# Tuning a nanobody against an E. coli helix-turn-helix protein

The target is a helix-turn-helix domain-containing protein from Escherichia coli. The binding site spans several helices and neighbouring loops, mixing charged and hydrophobic side chains.

Target sequence: IRLLTIKEILQYIEDNLDIYNIDIDSLVTRSGYSRRNLQLLFKRFVGMPVGKYIRLRRVSRSAVLLRLTNLPLSVISTTLCYDSQQTFTREFKKHTGYTPKQYRENKVWVFHNISGPRTVHQEFEAPDFSYFD

Starting nanobody: QVQLVETGGGLVQPGGSLRLSCTASGFTGIIKESYWVRQAPGKGLEWLSGIKERSGTTSYARSVKGRFTISRDNAKNTLYLQMNSLQPDDTAVYFCVKDTWEPGGLATKLYWGQGTQVTVSS

In silico complex, binder last:
Amino acid sequence: IRLLTIKEILQYIEDNLDIYNIDIDSLVTRSGYSRRNLQLLFKRFVGMPVGKYIRLRRVSRSAVLLRLTNLPLSVISTTLCYDSQQTFTREFKKHTGYTPKQYRENKVWVFHNISGPRTVHQEFEAPDFSYFD
Amino acid sequence: QVQLVETGGGLVQPGGSLRLSCTASGFTGIIKESYWVRQAPGKGLEWLSGIKERSGTTSYARSVKGRFTISRDNAKNTLYLQMNSLQPDDTAVYFCVKDTWEPGGLATKLYWGQGTQVTVSS
């Protein structure tokens, strides 16, 4: 069993966020690294612990679903493999400052209120629809 | 620079069909999923359909399932929406949206096209 590169580990995480609840133990098994070495690898190349990275990516993916779809909160929670809707709500509020419901109902759709490593791009905002009036 | 260009909108009679196209260029990140979204006059955004880039798995809003089909031609970097059985309440501006990710990055980047008008009217 060969060791995965950091890019292979990152791709594995991204590809599996909506398949199962990825934790550090599953990545240890998949990657061939010890827990300690996996965390060192992530701090070196990503700048944060692997568990934090996974949680932030899952929150980012759920924010897209909240903005773009009318899927029930329970479905979004299940789709992104949260243990429960309560866990989803807690994690989302922890990292965004809003509950999923508050975030979906916010009439100003901007990510700039999400602090830390999360980046909000200009392209995320909806186009100016006044052009078509 | 990233560009998404929608074409194929226009005026069509009730019951008619249109095929929308969205041609992408300038992307440096990985496209994870592509969507069609519309906005009817005086209403909010409505998601219609998505296709996951890697798996090709499609999804549809209940309001359009069975009438609309999302597809793509990767050689042309083009996303399509085939719309059949169009009715007056399908009148809207239709947008192509792409969800992108850079390995190691935390942000989800959404790119939007300018939109194309579809009008269903006798």

Every structure and binding effect here is computed, not measured. Residues are numbered sequentially along each chain, rather than by an antibody scheme. All mutations are in the nanobody, whose three binding loops are CDR1, CDR2 and CDR3. Each mutant is built from and compared with the working design, the best so far.

## 1. Asp99 to Asn

Problem: Asp99 in CDR3 grazes target Arg61 and Val64. Should a change to Asn be avoided?

Solution: Yes, predicted binding drops, and the mutant has no reliable docked structure. Losing a negative charge near target Arg61 may be the cost.

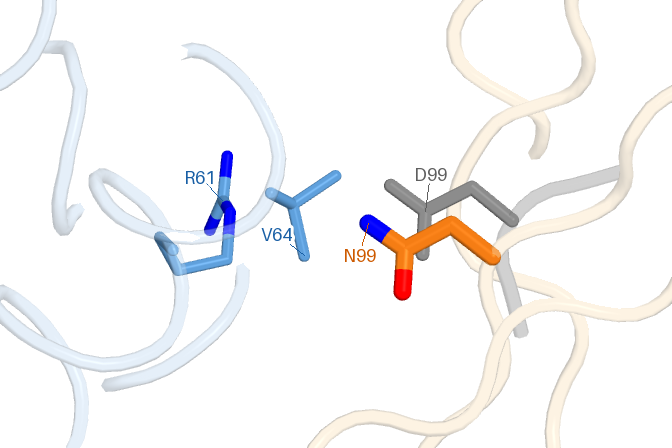
Asp99 (gray) to Asn (orange), with target Arg61 and Val64 in blue. Throughout, dashed lines are the polar contacts of just the one model drawn; only those that persist from model to model count as bonds in the text.

## 2. Ala107 to Leu and Thr108 to Phe

Problem: In CDR3, Ala107 brushes target Arg57 and Ser60, while Thr108 hydrogen-bonds to both and rests on target Val64. Does installing Leu107 and Phe108 hurt or help?

Solution: Neither, by prediction, so the pair is left behind. Leu107 meets target Ala126, and Phe108 covers target Ser60, Ala63, Val64, Phe124 and Ala126. Binder Lys32 switches its salt bridge from target Asp15 to Glu14. New packing may offset the lost hydrogen bonds.

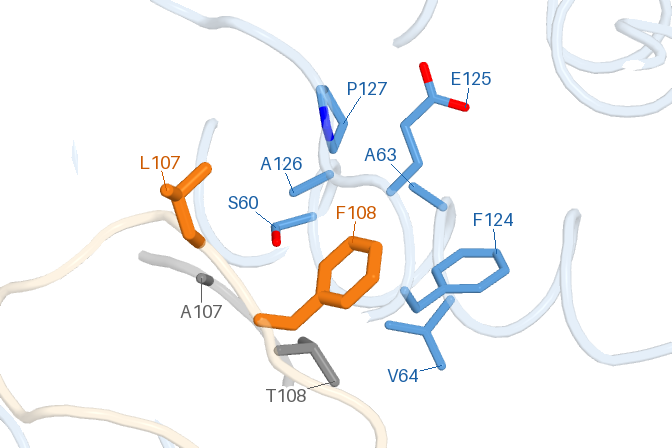
Ala107 to Leu and Thr108 to Phe, near target Ser60, Val64, Phe124 and Ala126.

## 3. Trp101 to Lys

Problem: Trp101 in CDR3 lies across target Leu10, Gln11, Glu14 and Arg57. Is binding gained or reduced with Lys?

Solution: Reduced, in the prediction, with no dependable placement on the target. A slender, charged lysine probably cannot replace the broad ring.

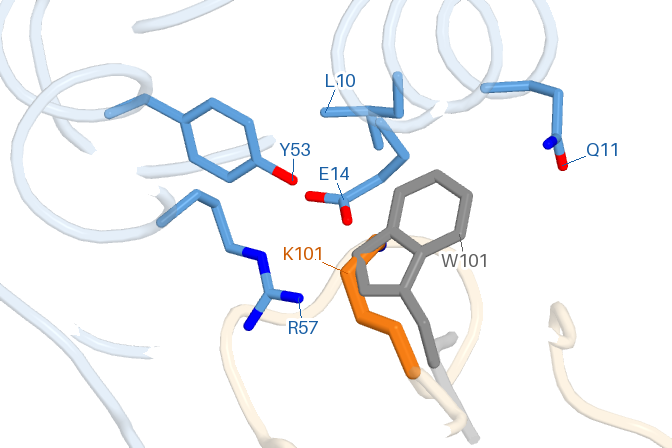
Trp101 to Lys, beside target Leu10, Gln11, Glu14 and Arg57.

## 4. Gly105 to Asn

Problem: Gly105 in CDR3 skims target Tyr53 and Arg57. Is Asn bad news here?

Solution: No, the computed news is neutral, and glycine stays. The nanobody shifts, but Asn105 makes the same faint contacts, so its side chain seems to add little.

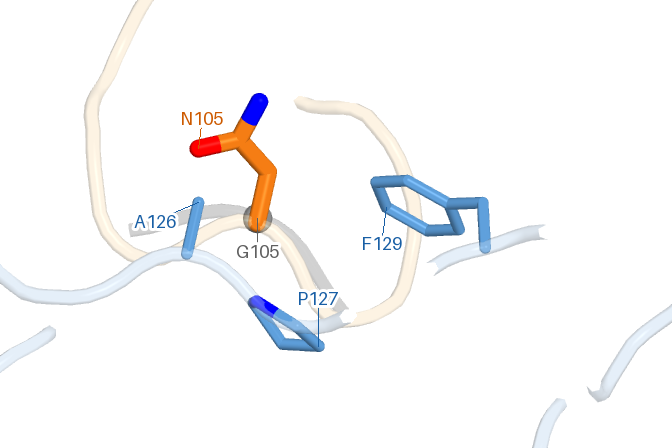
Gly105 to Asn, shown with target Ala126, Pro127 and Phe129.

## 5. Leu106 to Arg

Problem: Leu106 in CDR3 nestles against target Met48, Tyr53 and Leu56, and its backbone hydrogen-bonds to target Arg57 and Ser60. Does Arg strengthen binding?

Solution: No, predicted binding gets far weaker, and no trustworthy complex emerges. The likely trouble is a positive charge pushed into a hydrophobic patch beside target Arg57.

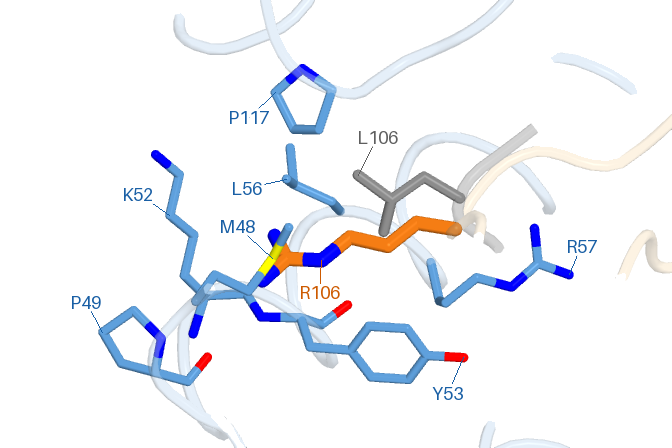
Leu106 to Arg, overlaid on the working design's pose near target Met48, Tyr53 and Leu56.

## 6. Ala107 to Leu

Problem: Binder Ala107 has only light contact with target Arg57 and Ser60. Should Leu on its own be avoided?

Solution: Yes, modelled binding drops and the docking becomes uncertain. Since mutant 2 is neutral, Phe108 apparently compensates there for a leucine that otherwise fits poorly.

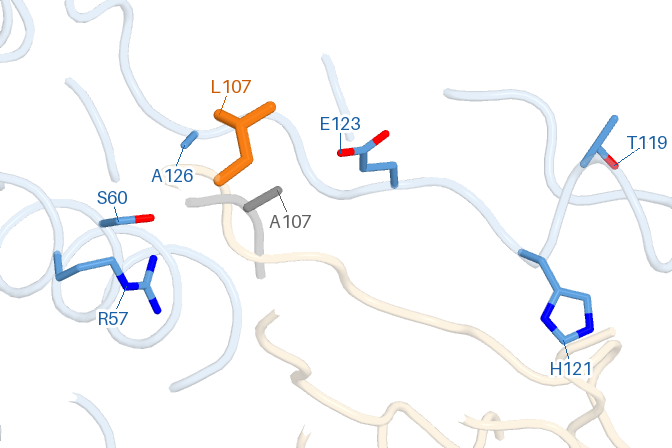
Ala107 to Leu, among target Arg57, Ser60, His121 and Ala126.

## 7. Tyr35 to Phe and Gly104 to Asn

Problem: Tyr35 in CDR1 leans on target Leu68, and Gly104 in CDR3 grazes target Leu10, Val46 and Tyr53. Do Phe35 and Asn104 hurt or help?

Solution: They hurt predicted binding, leaving no clear arrangement to inspect. The missing tyrosine hydroxyl, the loss of glycine's flexibility or both could be responsible.

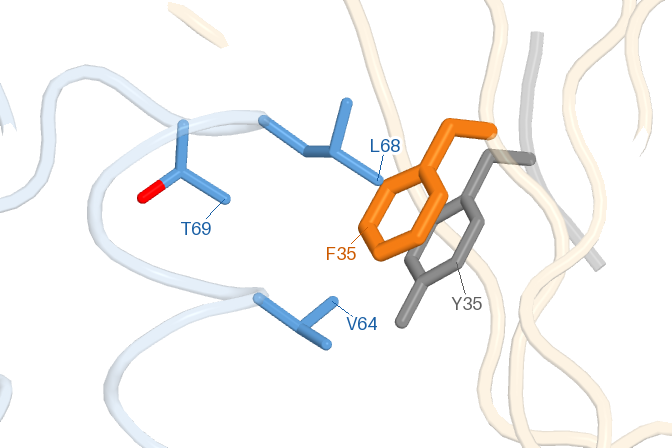
Tyr35 to Phe, next to target Val64, Leu68 and Thr69.

## 8. Tyr35 to Met and Pro103 to Trp

Problem: Binder Tyr35 contacts target Leu68, while Pro103 in CDR3 just reaches target Leu10. Is binding gained or reduced with Met35 and Trp103?

Solution: Computed binding is reduced, and the mutant cannot be placed reliably. One mutation removes an aromatic ring and the other trades a rigid residue for a bulky one, but their effects cannot be separated.

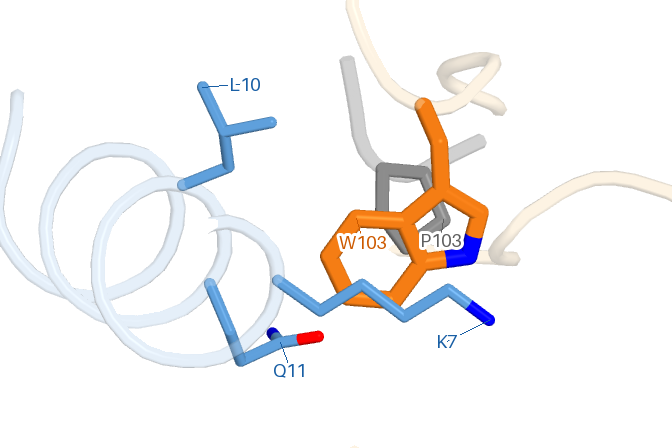
Pro103 to Trp, facing target Lys7, Leu10 and Gln11.

## 9. Leu110 to Phe

Problem: Leu110 in CDR3 sits against target Leu68 and Phe124, sharing a backbone hydrogen bond with the latter. Is Phe bad news for binding?

Solution: Yes, predicted binding suffers badly, with no convincing docked structure. Both side chains are hydrophobic, which suggests that shape matters here.

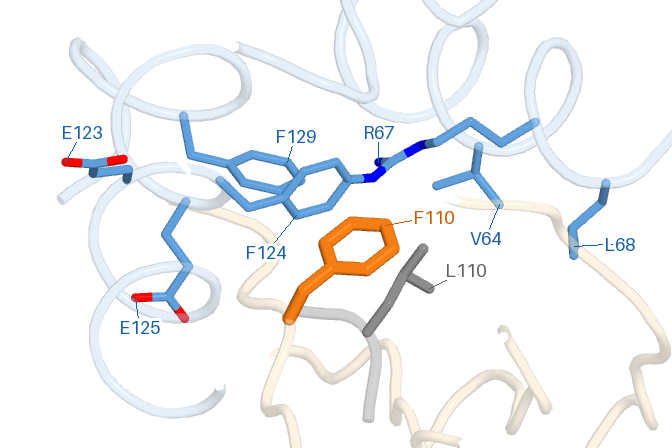
Leu110 to Phe, among target Val64, Arg67, Leu68 and Phe124.

## 10. Tyr111 to Phe

Problem: Tyr111 in CDR3 rests against target Glu123. Does Phe strengthen binding?

Solution: No, expected binding stays about the same, so tyrosine remains. Phe111 keeps the contact, implying that the hydroxyl contributes little.

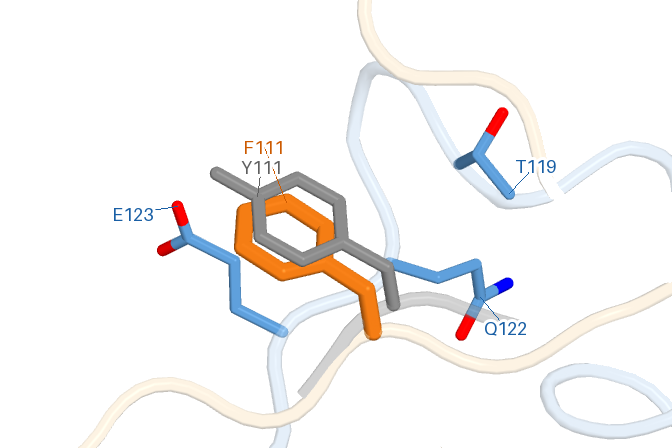
Tyr111 to Phe, near target Thr119, Gln122 and Glu123.

## 11. Lys32 to Arg and Ala107 to Asn

Problem: Lys32 in CDR1 touches target Glu14 and forms a salt bridge with target Asp15. Binder Ala107 skims target Arg57 and Ser60. Should Arg32 with Asn107 be avoided?

Solution: No, the pair greatly boosts predicted binding, and this becomes the working design. In a shifted pose, Arg32 bridges to target Glu14 and lies against target Arg61 despite their like charges. Asn107 meets target His121 and hydrogen-bonds through its backbone to target Arg57. Binder Arg54 and Pro103 gain packing against target Gln11 and Leu10, respectively. Better seating across the site may explain the gain, though neither mutation can take sole credit.

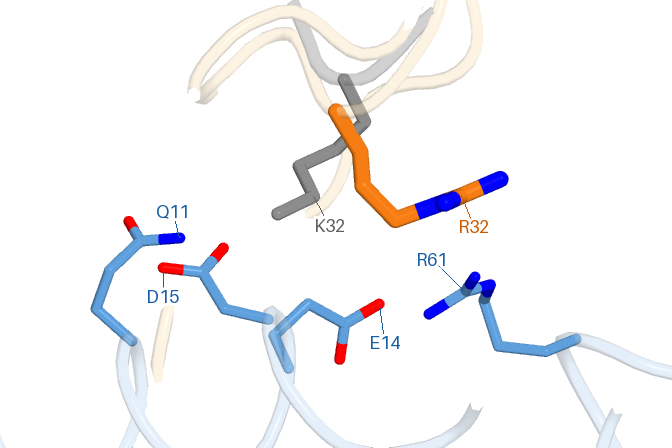
Lys32 to Arg, with target Gln11, Glu14, Asp15 and Arg61.

## 12. Arg32 to Lys and Leu110 to Ile

Problem: Binder Arg32 pairs with target Glu14, and binder Leu110 now contacts target Val64 and Phe124. Do Lys32 and Ile110 hurt or help?

Solution: They hurt predicted binding severely. Ile110 keeps both neighbours, but Lys32 bridges back to target Asp15, the nanobody moves, and binder Asn107 loses its bond to target Arg57. Either mutation might undo the previous seating.

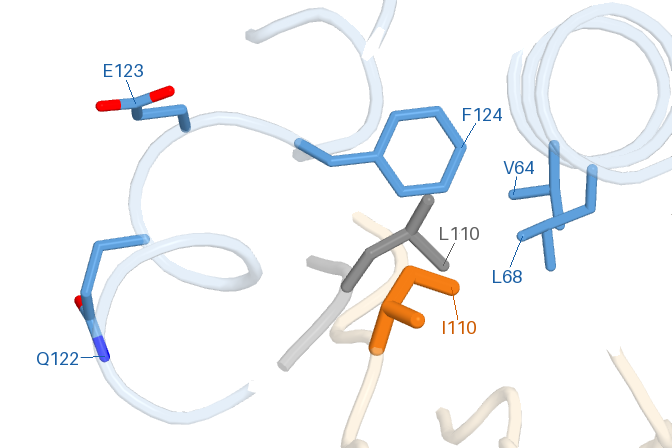
Leu110 to Ile, beside target Val64, Leu68 and Phe124.

## 13. Leu110 to Thr

Problem: Binder Leu110 makes hydrophobic contact with target Val64 and Phe124. Is binding gained or reduced with Thr?

Solution: Sharply reduced, by prediction, and the binding geometry is unresolved. Threonine is probably too short and polar for this greasy spot.

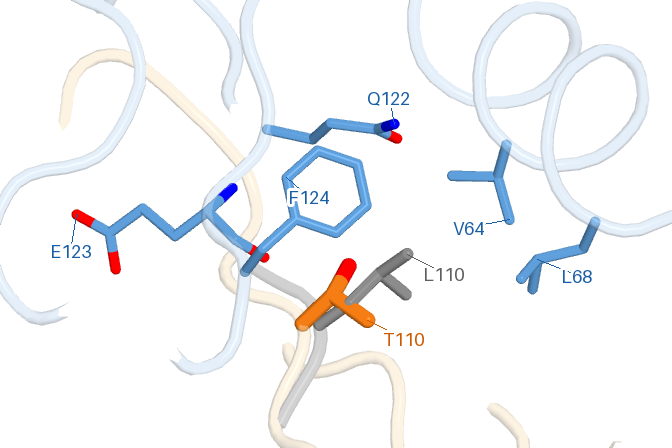
Leu110 to Thr, overlaid on the working design's pose near target Val64, Leu68 and Phe124.

## 14. Gly104 to Ala

Problem: Binder Gly104 lightly brushes target Leu10, Val46 and Tyr53. Is Ala bad news here?

Solution: Yes, modelled binding suffers greatly. Ala104 only grazes target Leu10, Phe45 and Val46, while the pose changes and binder Asn107 loses its bond to target Arg57. The loop may need a backbone shape that glycine adopts most easily.

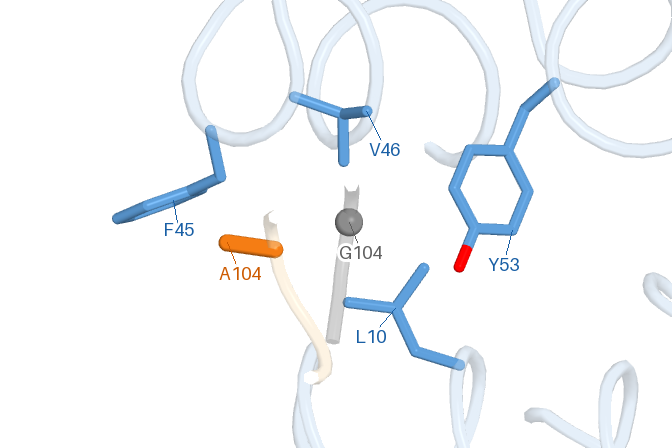
Gly104 to Ala, near target Leu10, Phe45, Val46 and Tyr53.

## 15. Tyr35 to Lys and Gly104 to Arg

Problem: Binder Tyr35 rests on target Leu68, and binder Gly104 skims target Leu10, Val46 and Tyr53. Do Lys35 and Arg104 strengthen binding?

Solution: No, predicted binding gets weaker. Lys35 still reaches target Leu68 but sits near the positive target Arg61. Arg104 hydrogen-bonds to the backbone of target Phe45, and salt bridges appear elsewhere. However, binder Leu106 leaves target Met48, and binder Asn107 loses its bond to target Arg57. Repulsion and a disturbed loop may outweigh the gains.

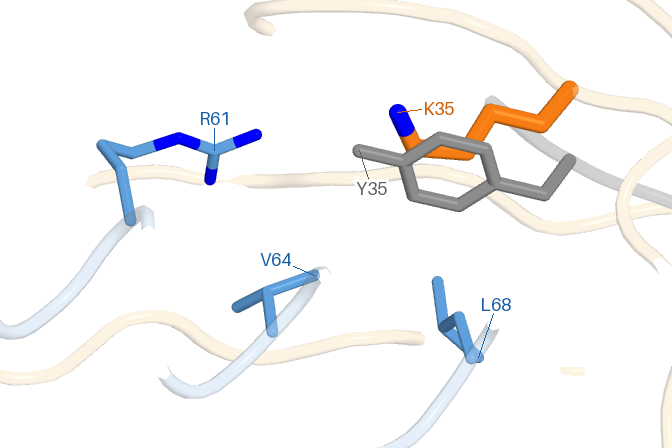
Tyr35 to Lys, alongside target Arg61, Val64 and Leu68.

## 16. Arg32 to Thr and Arg54 to Lys

Problem: Binder Arg32 bridges to target Glu14. Arg54 in CDR2 touches target Gln11 and bridges to target Asp15. Should Thr32 with Lys54 be avoided?

Solution: Yes, computed binding drops steeply. Lys54 keeps its salt bridge, but Thr32 merely touches target Glu14. The nanobody shifts, and its Asn107 and Thr108 lose hydrogen bonds to target Arg57 and Ser60, respectively. The missing charge pair is a plausible cause, although neither mutation is tested alone.

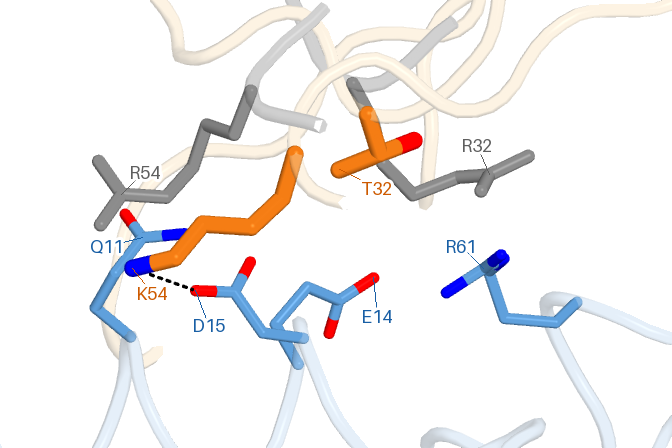
Arg32 to Thr and Arg54 to Lys, with target Gln11, Glu14, Asp15 and Arg61.

## 17. Pro103 to Phe

Problem: Binder Pro103 lies against target Lys7 and Leu10. Does Phe hurt or help?

Solution: It hurts predicted binding. Phe103 keeps both contacts, but the pose moves, and binder Asn107 trades its bond to target Arg57 for bonds to target Asp128 and Phe129. The contacts alone do not explain the loss; proline's rigidity may matter.

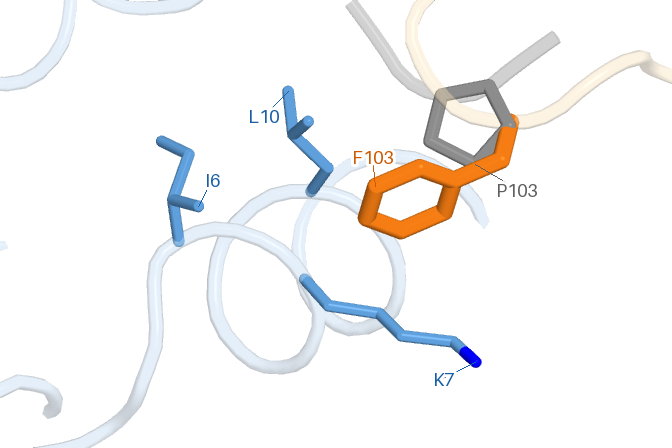
Pro103 to Phe, facing target Ile6, Lys7 and Leu10.

## 18. Leu106 to Pro

Problem: Binder Leu106 contacts target Met48, Tyr53 and Leu56, with backbone hydrogen bonds to target Arg57 and Ser60. Is binding gained or reduced with Pro?

Solution: Gained, by prediction, and the mutation is kept. In an adjusted pose, Pro106 sits against target Met48, Leu56 and Phe129, retaining the bond to Arg57 but not Ser60. Binder Asn107 adds a hydrogen bond to target Asp128, while binder Pro103 and Thr108 lose some packing. Proline may stiffen the loop while keeping this contact nonpolar.

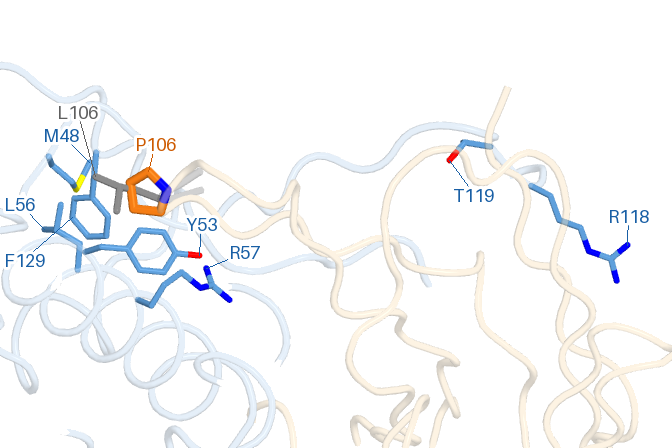
Leu106 to Pro, among target Met48, Leu56, Arg57 and Phe129.

## What this target wants from a binder

The best design is mutant 18, which carries Lys32 to Arg, Leu106 to Pro and Ala107 to Asn. Its predicted binding is far better than the start's, with moderate confidence in the modelled interface.

Final sequence: QVQLVETGGGLVQPGGSLRLSCTASGFTGIIRESYWVRQAPGKGLEWLSGIKERSGTTSYARSVKGRFTISRDNAKNTLYLQMNSLQPDDTAVYFCVKDTWEPGGPNTKLYWGQGTQVTVSS

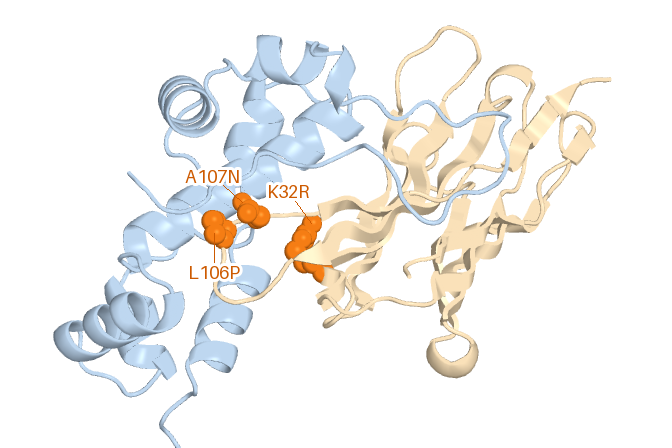
The final complex, with the target pale blue, the binder pale orange and the changed side chains as orange spheres.

The predictions favor an interface built around CDR3. That means a broad aromatic at binder position 101 against target Leu10 and Arg57, a nonpolar residue at 106 (preferably proline) against target Met48 and Leu56, and leucine at 110 against target Val64 and Phe124. Between them, the binder's polar Asn107 and Thr108 supply hydrogen bonds to target Arg57, Ser60 and Asp128.

Around this core, the binder's positive Arg32, Arg54, Lys52 and Lys109 pair with target Glu14, Asp15, Asp18 and Glu125, respectively. Binder Tyr35 and the framework residues Trp47 and Trp112 cover the area around target Leu68.

On the binder, the predictions argue against positive charge at 101 or 106, removing the charge of Asp99, and replacing Pro103, Gly104 or Leu110. Positions 105 and 111 tolerate the mutations tried, but light contact is no guarantee of freedom: at Gly104, even an added methyl group carries a large predicted cost.